# Reading a nanobody interface on a DUF306 protein

The target is a DUF306 domain-containing protein from Flavobacterium, and the sequence used here may cover just one domain. The binder is a nanobody.

Target sequence: MTETPTQNINRVWMLVEFKDYKKEFFVEKKAFLDMTNSERASSKMGCNNLSFSYSINDSKSIQFSQGIATRMYCDDAMKLENDFLNEIPSIKNYKVEGHFLTLTSSNGEKMVFVAQDWD

Starting nanobody: QVQLQESGGGLVQPGGSLRLSCAASGFTLSDYGMYWVRQAPEKGLEWVSTILSVGDTTYYKDSVKGRFTVSRDNAKNTLYLQMNSLKPEDAAQYYCARVSDTNNDIEYRGQGTQVTVSS

Modelled complex:
């Protein structure tokens, strides 16, 4: 039950590309997806604490649950958080390329992250 | 089997330009994320640029952003780094590298090509 070297997905991932948001906005909000646990992910897009379950189906397929969020209201971050929550359940593919993670949805939209622990 | 061969380095004055090439063999370049990295004498490898396999999305170290452009020609299986407005601090041995989709950053790199920026 093992494949050639294990996936390097179990890291904290900082968001750097999603929709038409500017990267500076992600930096300001410290937007992240924590996948250090093999079956559960947590996230904060600048407002609520978000959590998901996820499963890796093969070397390229991934599936997330609907997100569970705390119930805070944040004028400046709610759009990003809602966009993220709406998109994550439709993610079907992942690819780790060095310190970069790309998640791709069924409609071809992508999110790109960089590993937090990259020197 | 897998081989990467860099070329296009040379001596240039500050403010000058060079285009580096990286010919890949033994694998399909467009299937992999690729880095450009560089190493000055007695220094560690420094990441310069990334081009991802997904969408050919590019990323750059802050100090080269706006001056360097990574691209690839899939028909020629060749990666490029266009370097403009070169500075003395850019002088280094430059390598192209295939990044791992596992827990290692760099699987393969070439012999490198020397870039020298004279004062």
């Amino acid at each position: 039950m093992t494949e050639t070297p294990t996936q390097n997905i179990n890291r904290v991932w900082m968001l750097v590309e999603f929709k038409d948001y500017k990267k500076e906005f992600f930096v300001e909000k410290k937007a992240f997806l924590d996948m250090t646990n093999s079956e559960r992910a947590s996230s904060k897009m600048g407002c609520n604490n978000l959590s998901f379950s996820y499963s890796i189906n093969d070397s390229k397929s991934i599936q997330f649950s609907q997100g569970i969020a705390t119930r805070m209201y944040c004028d400046d971050a709610m759009k990003l958080e809602n966009d993220f929550l709406n998109e994550i359940p439709s993610i079907k593919n992942y690819k780790v390329e060095g310190h970069f993670l790309t998640l791709t949805s069924s409609n071809g939209e992508k999110m790109v992250f960089v590993a937090q622990d990259w020197d | 089997q897998v081989q990467l061969q860099e070329s296009g380095g040379g001596l240039v004055q500050p403010g000058g330009s060079l285009r580096l090439s990286c010919a890949a063999s033994g694998f399909t370049l467009s299937d992999y994320g690729m880095y450009w990295v560089r190493q000055a004498p007695e220094k560690g490898l420094e990441w310069v640029s990334t081009i991802l396999s997904v969408g050919d999305t590019t990323y750059y170290k802050d100090s080269v952003k706006g001056r360097f452009t990574v691209s690839r020609d899939n028909a020629k299986n060749t990666l490029y780094l266009q370097m403009n407005s070169l500075k003395p601090e850019d002088a280094a041995q430059y390598y192209c590298a295939r990044v791992s989709d596992t827990n290692n950053d760099i699987e393969y790199r070439g012999q490198g090509t020397q870039v020298t920026v004279s004062s």

The site centres on the target's strand residues K95, E97 and F100 and the loop formed by G98 and H99, with V16, E17, K110, V112 and W118 around them. Numbering is sequential along each chain and follows no antibody scheme. All structures and binding outcomes here are computed, not measured.

Each mutant is built on, and compared with, the best design so far, called the baseline. Substitutions are always in the binder.

## V54I/D105F

In CDR2, V54 rests against target K95 and T102, while D105 in CDR3 has no lasting partner. Predicted binding improves over the starting design, and this mutant becomes the baseline.

I54 keeps the same neighbours, and F105 makes no steady contact. Binder Y35 gains a hydrogen bond to the target E97 backbone, while binder S100 loses its backbone bond to target G98. Isoleucine may fill the space better, but either substitution could be responsible.

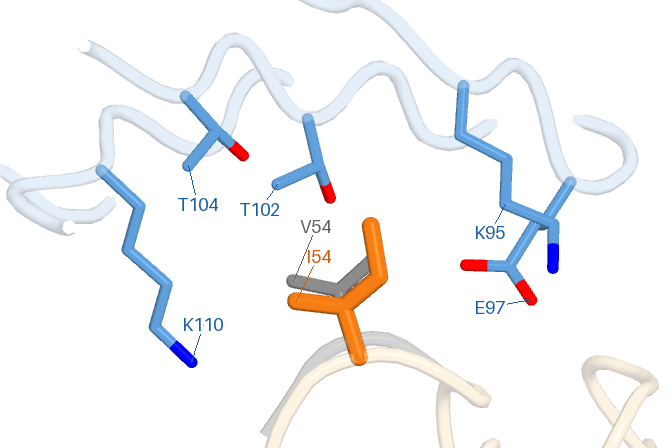
V54I near target K95, E97 and T102, with the old side chain gray, the new one orange and target residues blue. These views use one predicted model apiece and draw its polar contacts as dashes; the text counts only contacts that most of the models share.

## T102Y/N104D

In CDR3, binder T102 has no stable contact, whereas N104 lies against target N8 and V96 and hydrogen-bonds to the G98 backbone. The mutant is predicted to associate far less readily than the baseline.

Y102 reaches target P5, Q7 and N8. D104 moves to target H99 and R11, forming a salt bridge with the latter, and binder Y35 leaves target W118. Aspartate cannot donate asparagine's hydrogen bond, which may contribute to the loss.

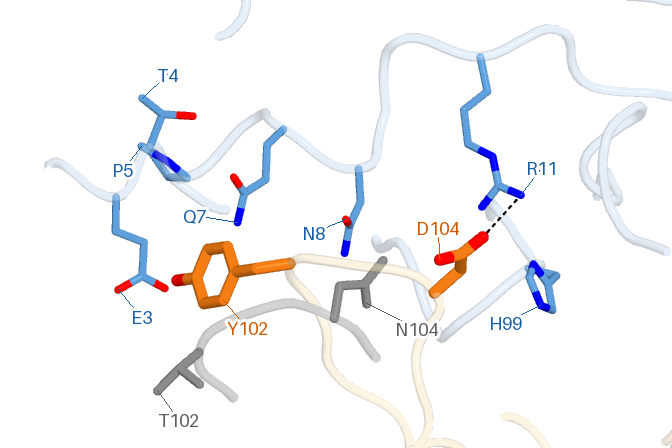
T102Y/N104D near target P5, Q7, N8, R11 and H99, with the old binder laid onto the new pose.

## N104L

Leucine replaces the amide that touches target N8, V96 and G98. Computed binding comes out weaker than for the baseline.

L104 finds no steady partner and the pose shifts, with binder D101 gaining a backbone bond to target N8 and binder Y35 losing target W118. A branched hydrocarbon seems poorly suited to this stretch of polar backbone.

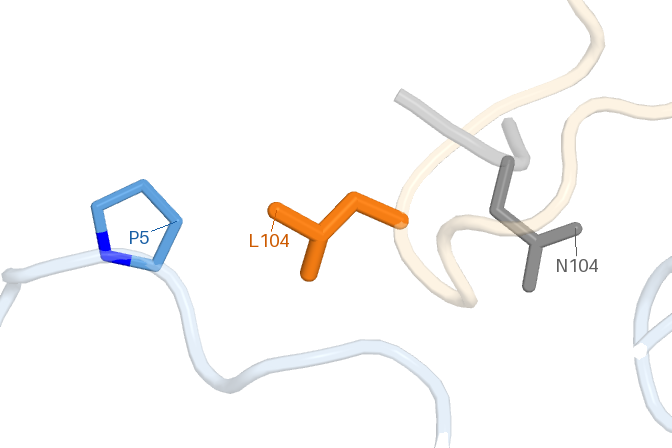
N104L and target P5, with the old binder laid onto the new pose.

## T57S/N104G

T57 in CDR2 hydrogen-bonds to target K110, and N104 still bonds to target G98. Following these substitutions, the modelled complex shows improved binding, and both are carried forward.

S57 now bonds to target E17 as well as K110, while G104 only grazes target G98. The added bond may help, or glycine may let CDR3 settle more comfortably. Evidently the asparagine contacts are not essential.

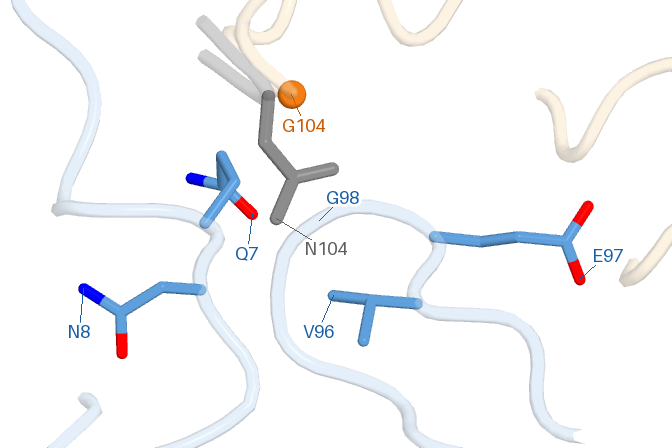
N104G beside target N8, V96 and G98.

## Y35F

Y35 in CDR1 hydrogen-bonds to the target backbone at E97 and H99 and leans on F100 and W118. Predicted binding deteriorates against the baseline.

F35 touches target G98 and F100, but both hydrogen bonds and the W118 contact disappear. Since only a hydroxyl is removed, that group probably anchors the ring to the target loop.

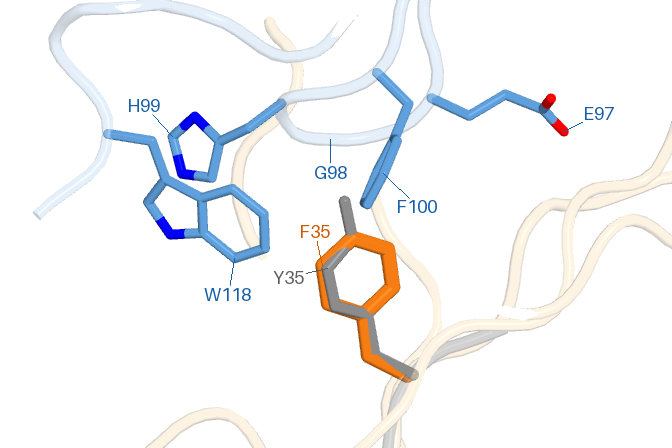
Y35F among target E97, G98, H99, F100 and W118.

## I106T/Y108Q

In CDR3, I106 brushes target G98 and H99, and Y108 has no regular contact. The mutant is expected to associate much less readily than the baseline.

Neither new residue engages the target, and binder Y35 loses its packing against target F100. The contacts hardly explain so large a drop; perhaps the original residues support the shape of CDR3.

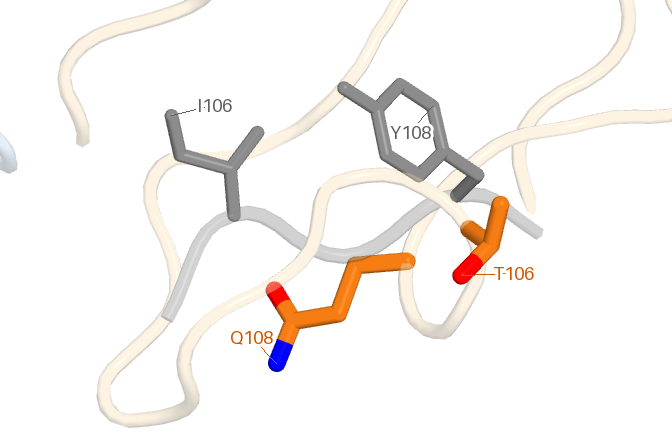
I106T/Y108Q, with the old binder laid onto the new pose and no target residue close enough to draw.

## L52K

L52 in CDR2 sits against target E97 and F100. With lysine, computed binding comes out far weaker than for the baseline.

No reliable pose emerges, so new contacts cannot be read. Although lysine might seem a natural partner for target E97, this spot probably needs compact, nonpolar packing.

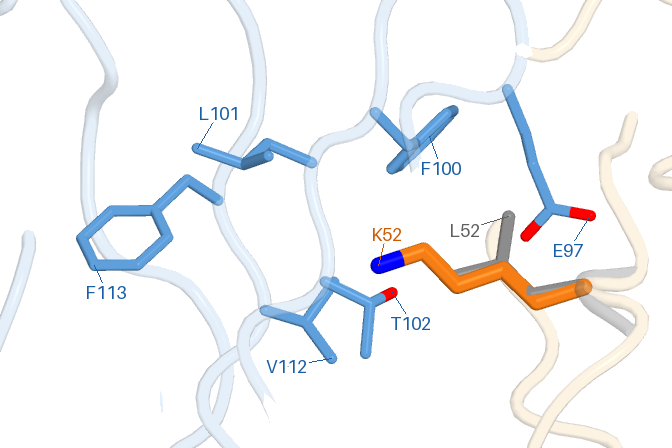
L52K laid onto the earlier design's pose, near target E97, F100 and V112.

## V99I/N103S

In CDR3, V99 contacts target E97 and G98, while N103 has no fixed partner. The modelled complex shows severely impaired binding.

I99 keeps only target E97, and S103 skims target T6 and Q7. Binder L52 gains target V112, but binder Y35 loses target W118. The larger residue at 99 may disturb the fit, though its effect is not isolated.

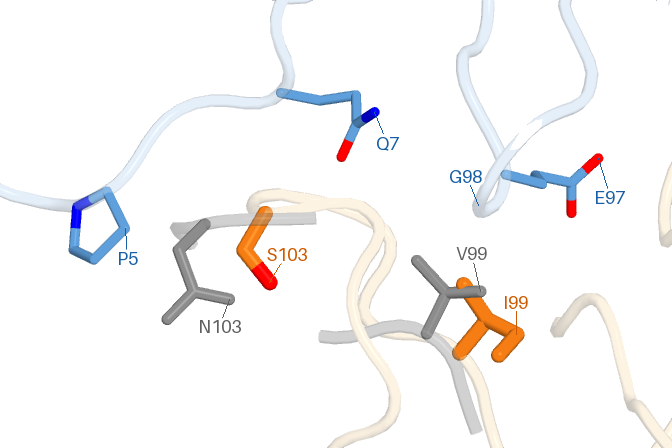
V99I/N103S near target P5, Q7, E97 and G98.

## S53D/Y59V

In CDR2, S53 hydrogen-bonds to target K95 and E97. Binder Y59 covers target V16, F100 and V112 and bonds to E17. Predicted binding deteriorates sharply from the baseline.

The binder cannot be placed with confidence. Aspartate may be repelled by target E97, and valine lacks tyrosine's reach and hydroxyl, so either change could be costly.

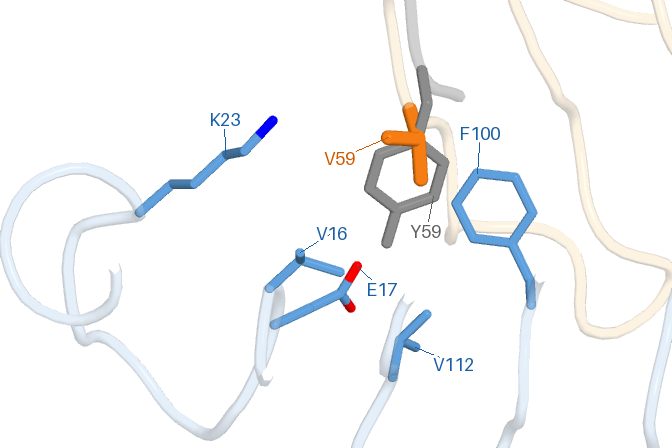
Y59V with target V16, E17, F100 and V112.

## Y59R/G104Y

Y59 spans that same hydrophobic patch, and G104 lightly touches target G98. The mutant is predicted to associate far less readily than the baseline.

Again there is no trustworthy pose. Arginine would bring charge to a largely nonpolar surface, and tyrosine may crowd CDR3, but the two effects cannot be separated.

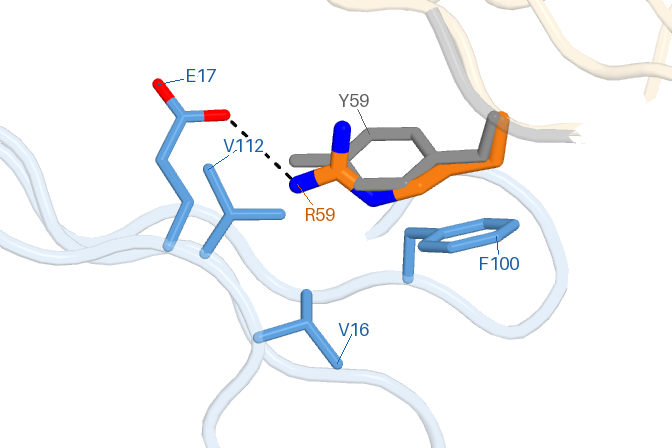
Y59R with target V16, E17, F100 and V112.

## D101N

D101 in CDR3 makes no sustained contact with the target. With asparagine, computed binding comes out stronger, and the mutant becomes the baseline.

N101 nestles against target Q7 and V96, pairs backbone to backbone with N8, and hydrogen-bonds to the backbones of V96 and G98. The likely reason is that an amide can donate hydrogen bonds to carbonyls, which a carboxylate of similar size cannot.

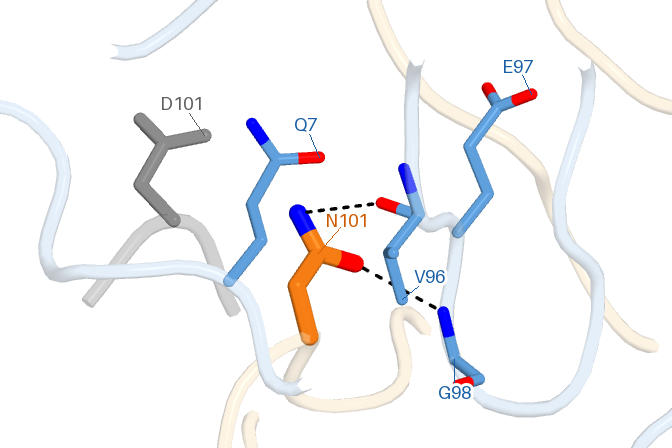
D101N near target Q7, V96 and G98, with the old binder laid onto the new pose.

## S53T/T102Y

S53 bonds to target K95 and E97, and binder T102 now bonds to the target T6 backbone. The modelled complex shows essentially unchanged binding, so the baseline stays.

T53 preserves serine's bonds and adds packing against target E97. Y102 trades its hydrogen bond for contact with target P5, T6 and Q7, and binder S57 loses target E17. Gains and losses may cancel.

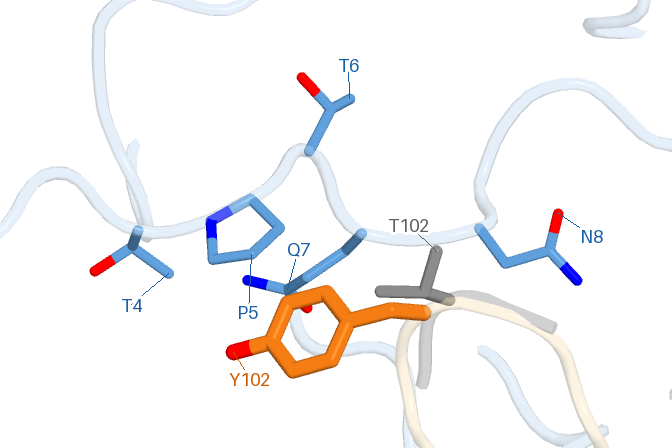
Binder T102Y beside target P5, T6 and Q7.

## T50S/S100D

T50 in CDR2 rests on target F100, and S100 in CDR3 just reaches target G98. Predicted binding deteriorates relative to the baseline.

S50 still meets target F100, and D100 gains a backbone bond with target G98, so the contacts do not explain the decline. The missing methyl group or the added charge could be responsible.

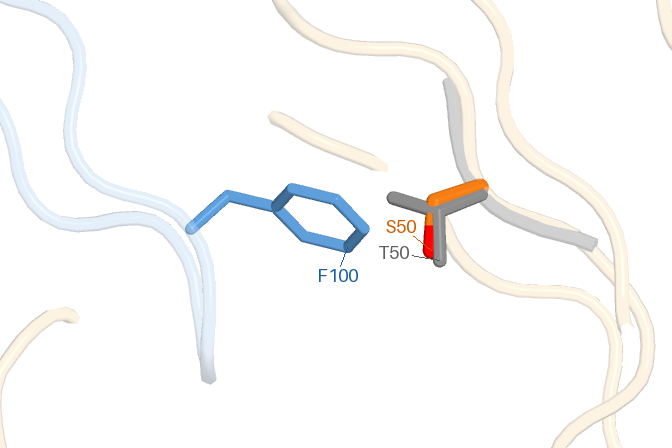
T50S beside target F100.

## L52Y/I54F

L52 contacts target E97 and F100. Binder I54 lies against target K95 and T102 and makes a backbone hydrogen bond to K110. The mutant is expected to associate far less readily than the baseline.

No dependable pose is found. Two aromatic rings may be too bulky for this part of the interface.

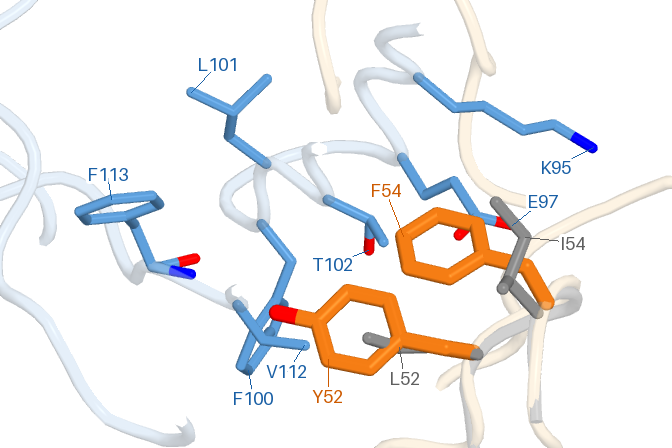
L52Y/I54F laid onto the earlier design's pose, near target K95, E97, F100 and T102.

## T50L/I54Y

T50 touches target F100, while I54 meets target K95, T102 and K110. Computed binding comes out much weaker than for the baseline.

The binder's placement is uncertain. Both substitutions enlarge CDR2 side chains that already touch the target, making crowding plausible.

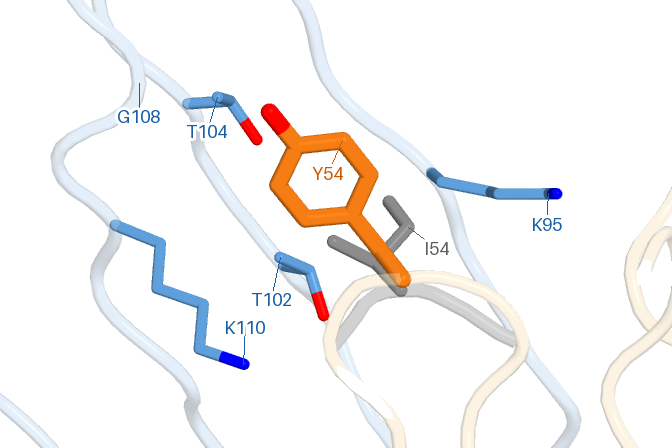
I54Y with target K95, T102 and K110.

## I54F/S100R

I54 has those same three partners, and S100 makes only glancing contact with target G98. The modelled complex shows impaired binding.

F54 retains target T102 but loses K95 and K110. R100 remains marginal, and binder T102 gains packing against target T6. The ring probably fits less well than isoleucine, though arginine may contribute. Because a pose survives here, L52Y is the likelier cause of its loss in L52Y/I54F.

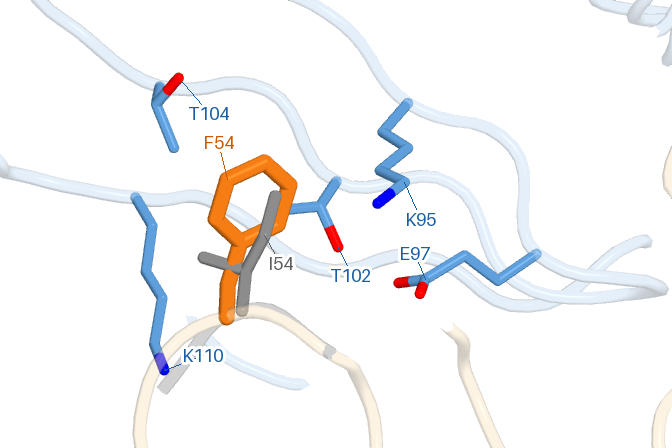
I54F near target K95, T102 and K110.

## What this target wants from a binder

The best design is V54I/T57S/D101N/N104G/D105F, which is predicted to bind far better than the start and has a confidently modelled interface.

Final nanobody: QVQLQESGGGLVQPGGSLRLSCAASGFTLSDYGMYWVRQAPEKGLEWVSTILSIGDSTYYKDSVKGRFTVSRDNAKNTLYLQMNSLKPEDAAQYYCARVSNTNGFIEYRGQGTQVTVSS

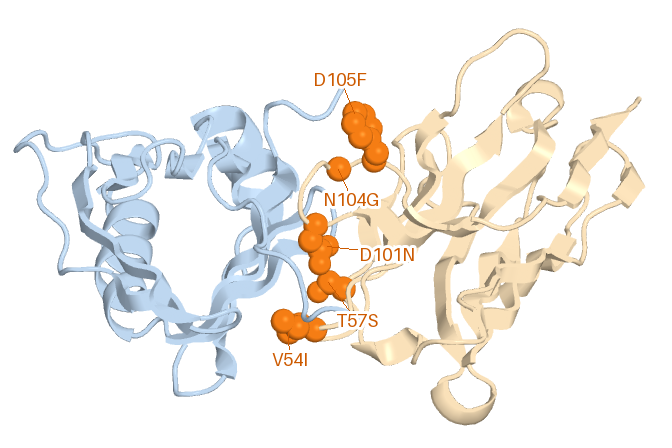
The whole final complex, with the target pale blue, the binder pale orange and the side chains that differ from the start as orange spheres.

The predictions favor hydrogen-bond donors facing the target backbone from V96 to H99. Binder Y35 and N101 give the clearest evidence, since each is tested by a single substitution.

Around target F100, they favor leucine at binder position 52 and, on evidence from paired substitutions, threonine at 50 and tyrosine at 59. Small hydroxyl residues at binder 53 and 57 appear to suit the target's two charged pairs, K95 with E97 and E17 with K110. Binder I54, G104 and F105 belong to the favored design, although their individual contributions are unresolved.

The predictions disfavor lysine at binder 52, leucine at 104 and removal of the Y35 hydroxyl. Paired substitutions also caution against new charges or bulky rings in CDR2, and against altering binder V99, I106 or Y108, even where direct contact is sparse.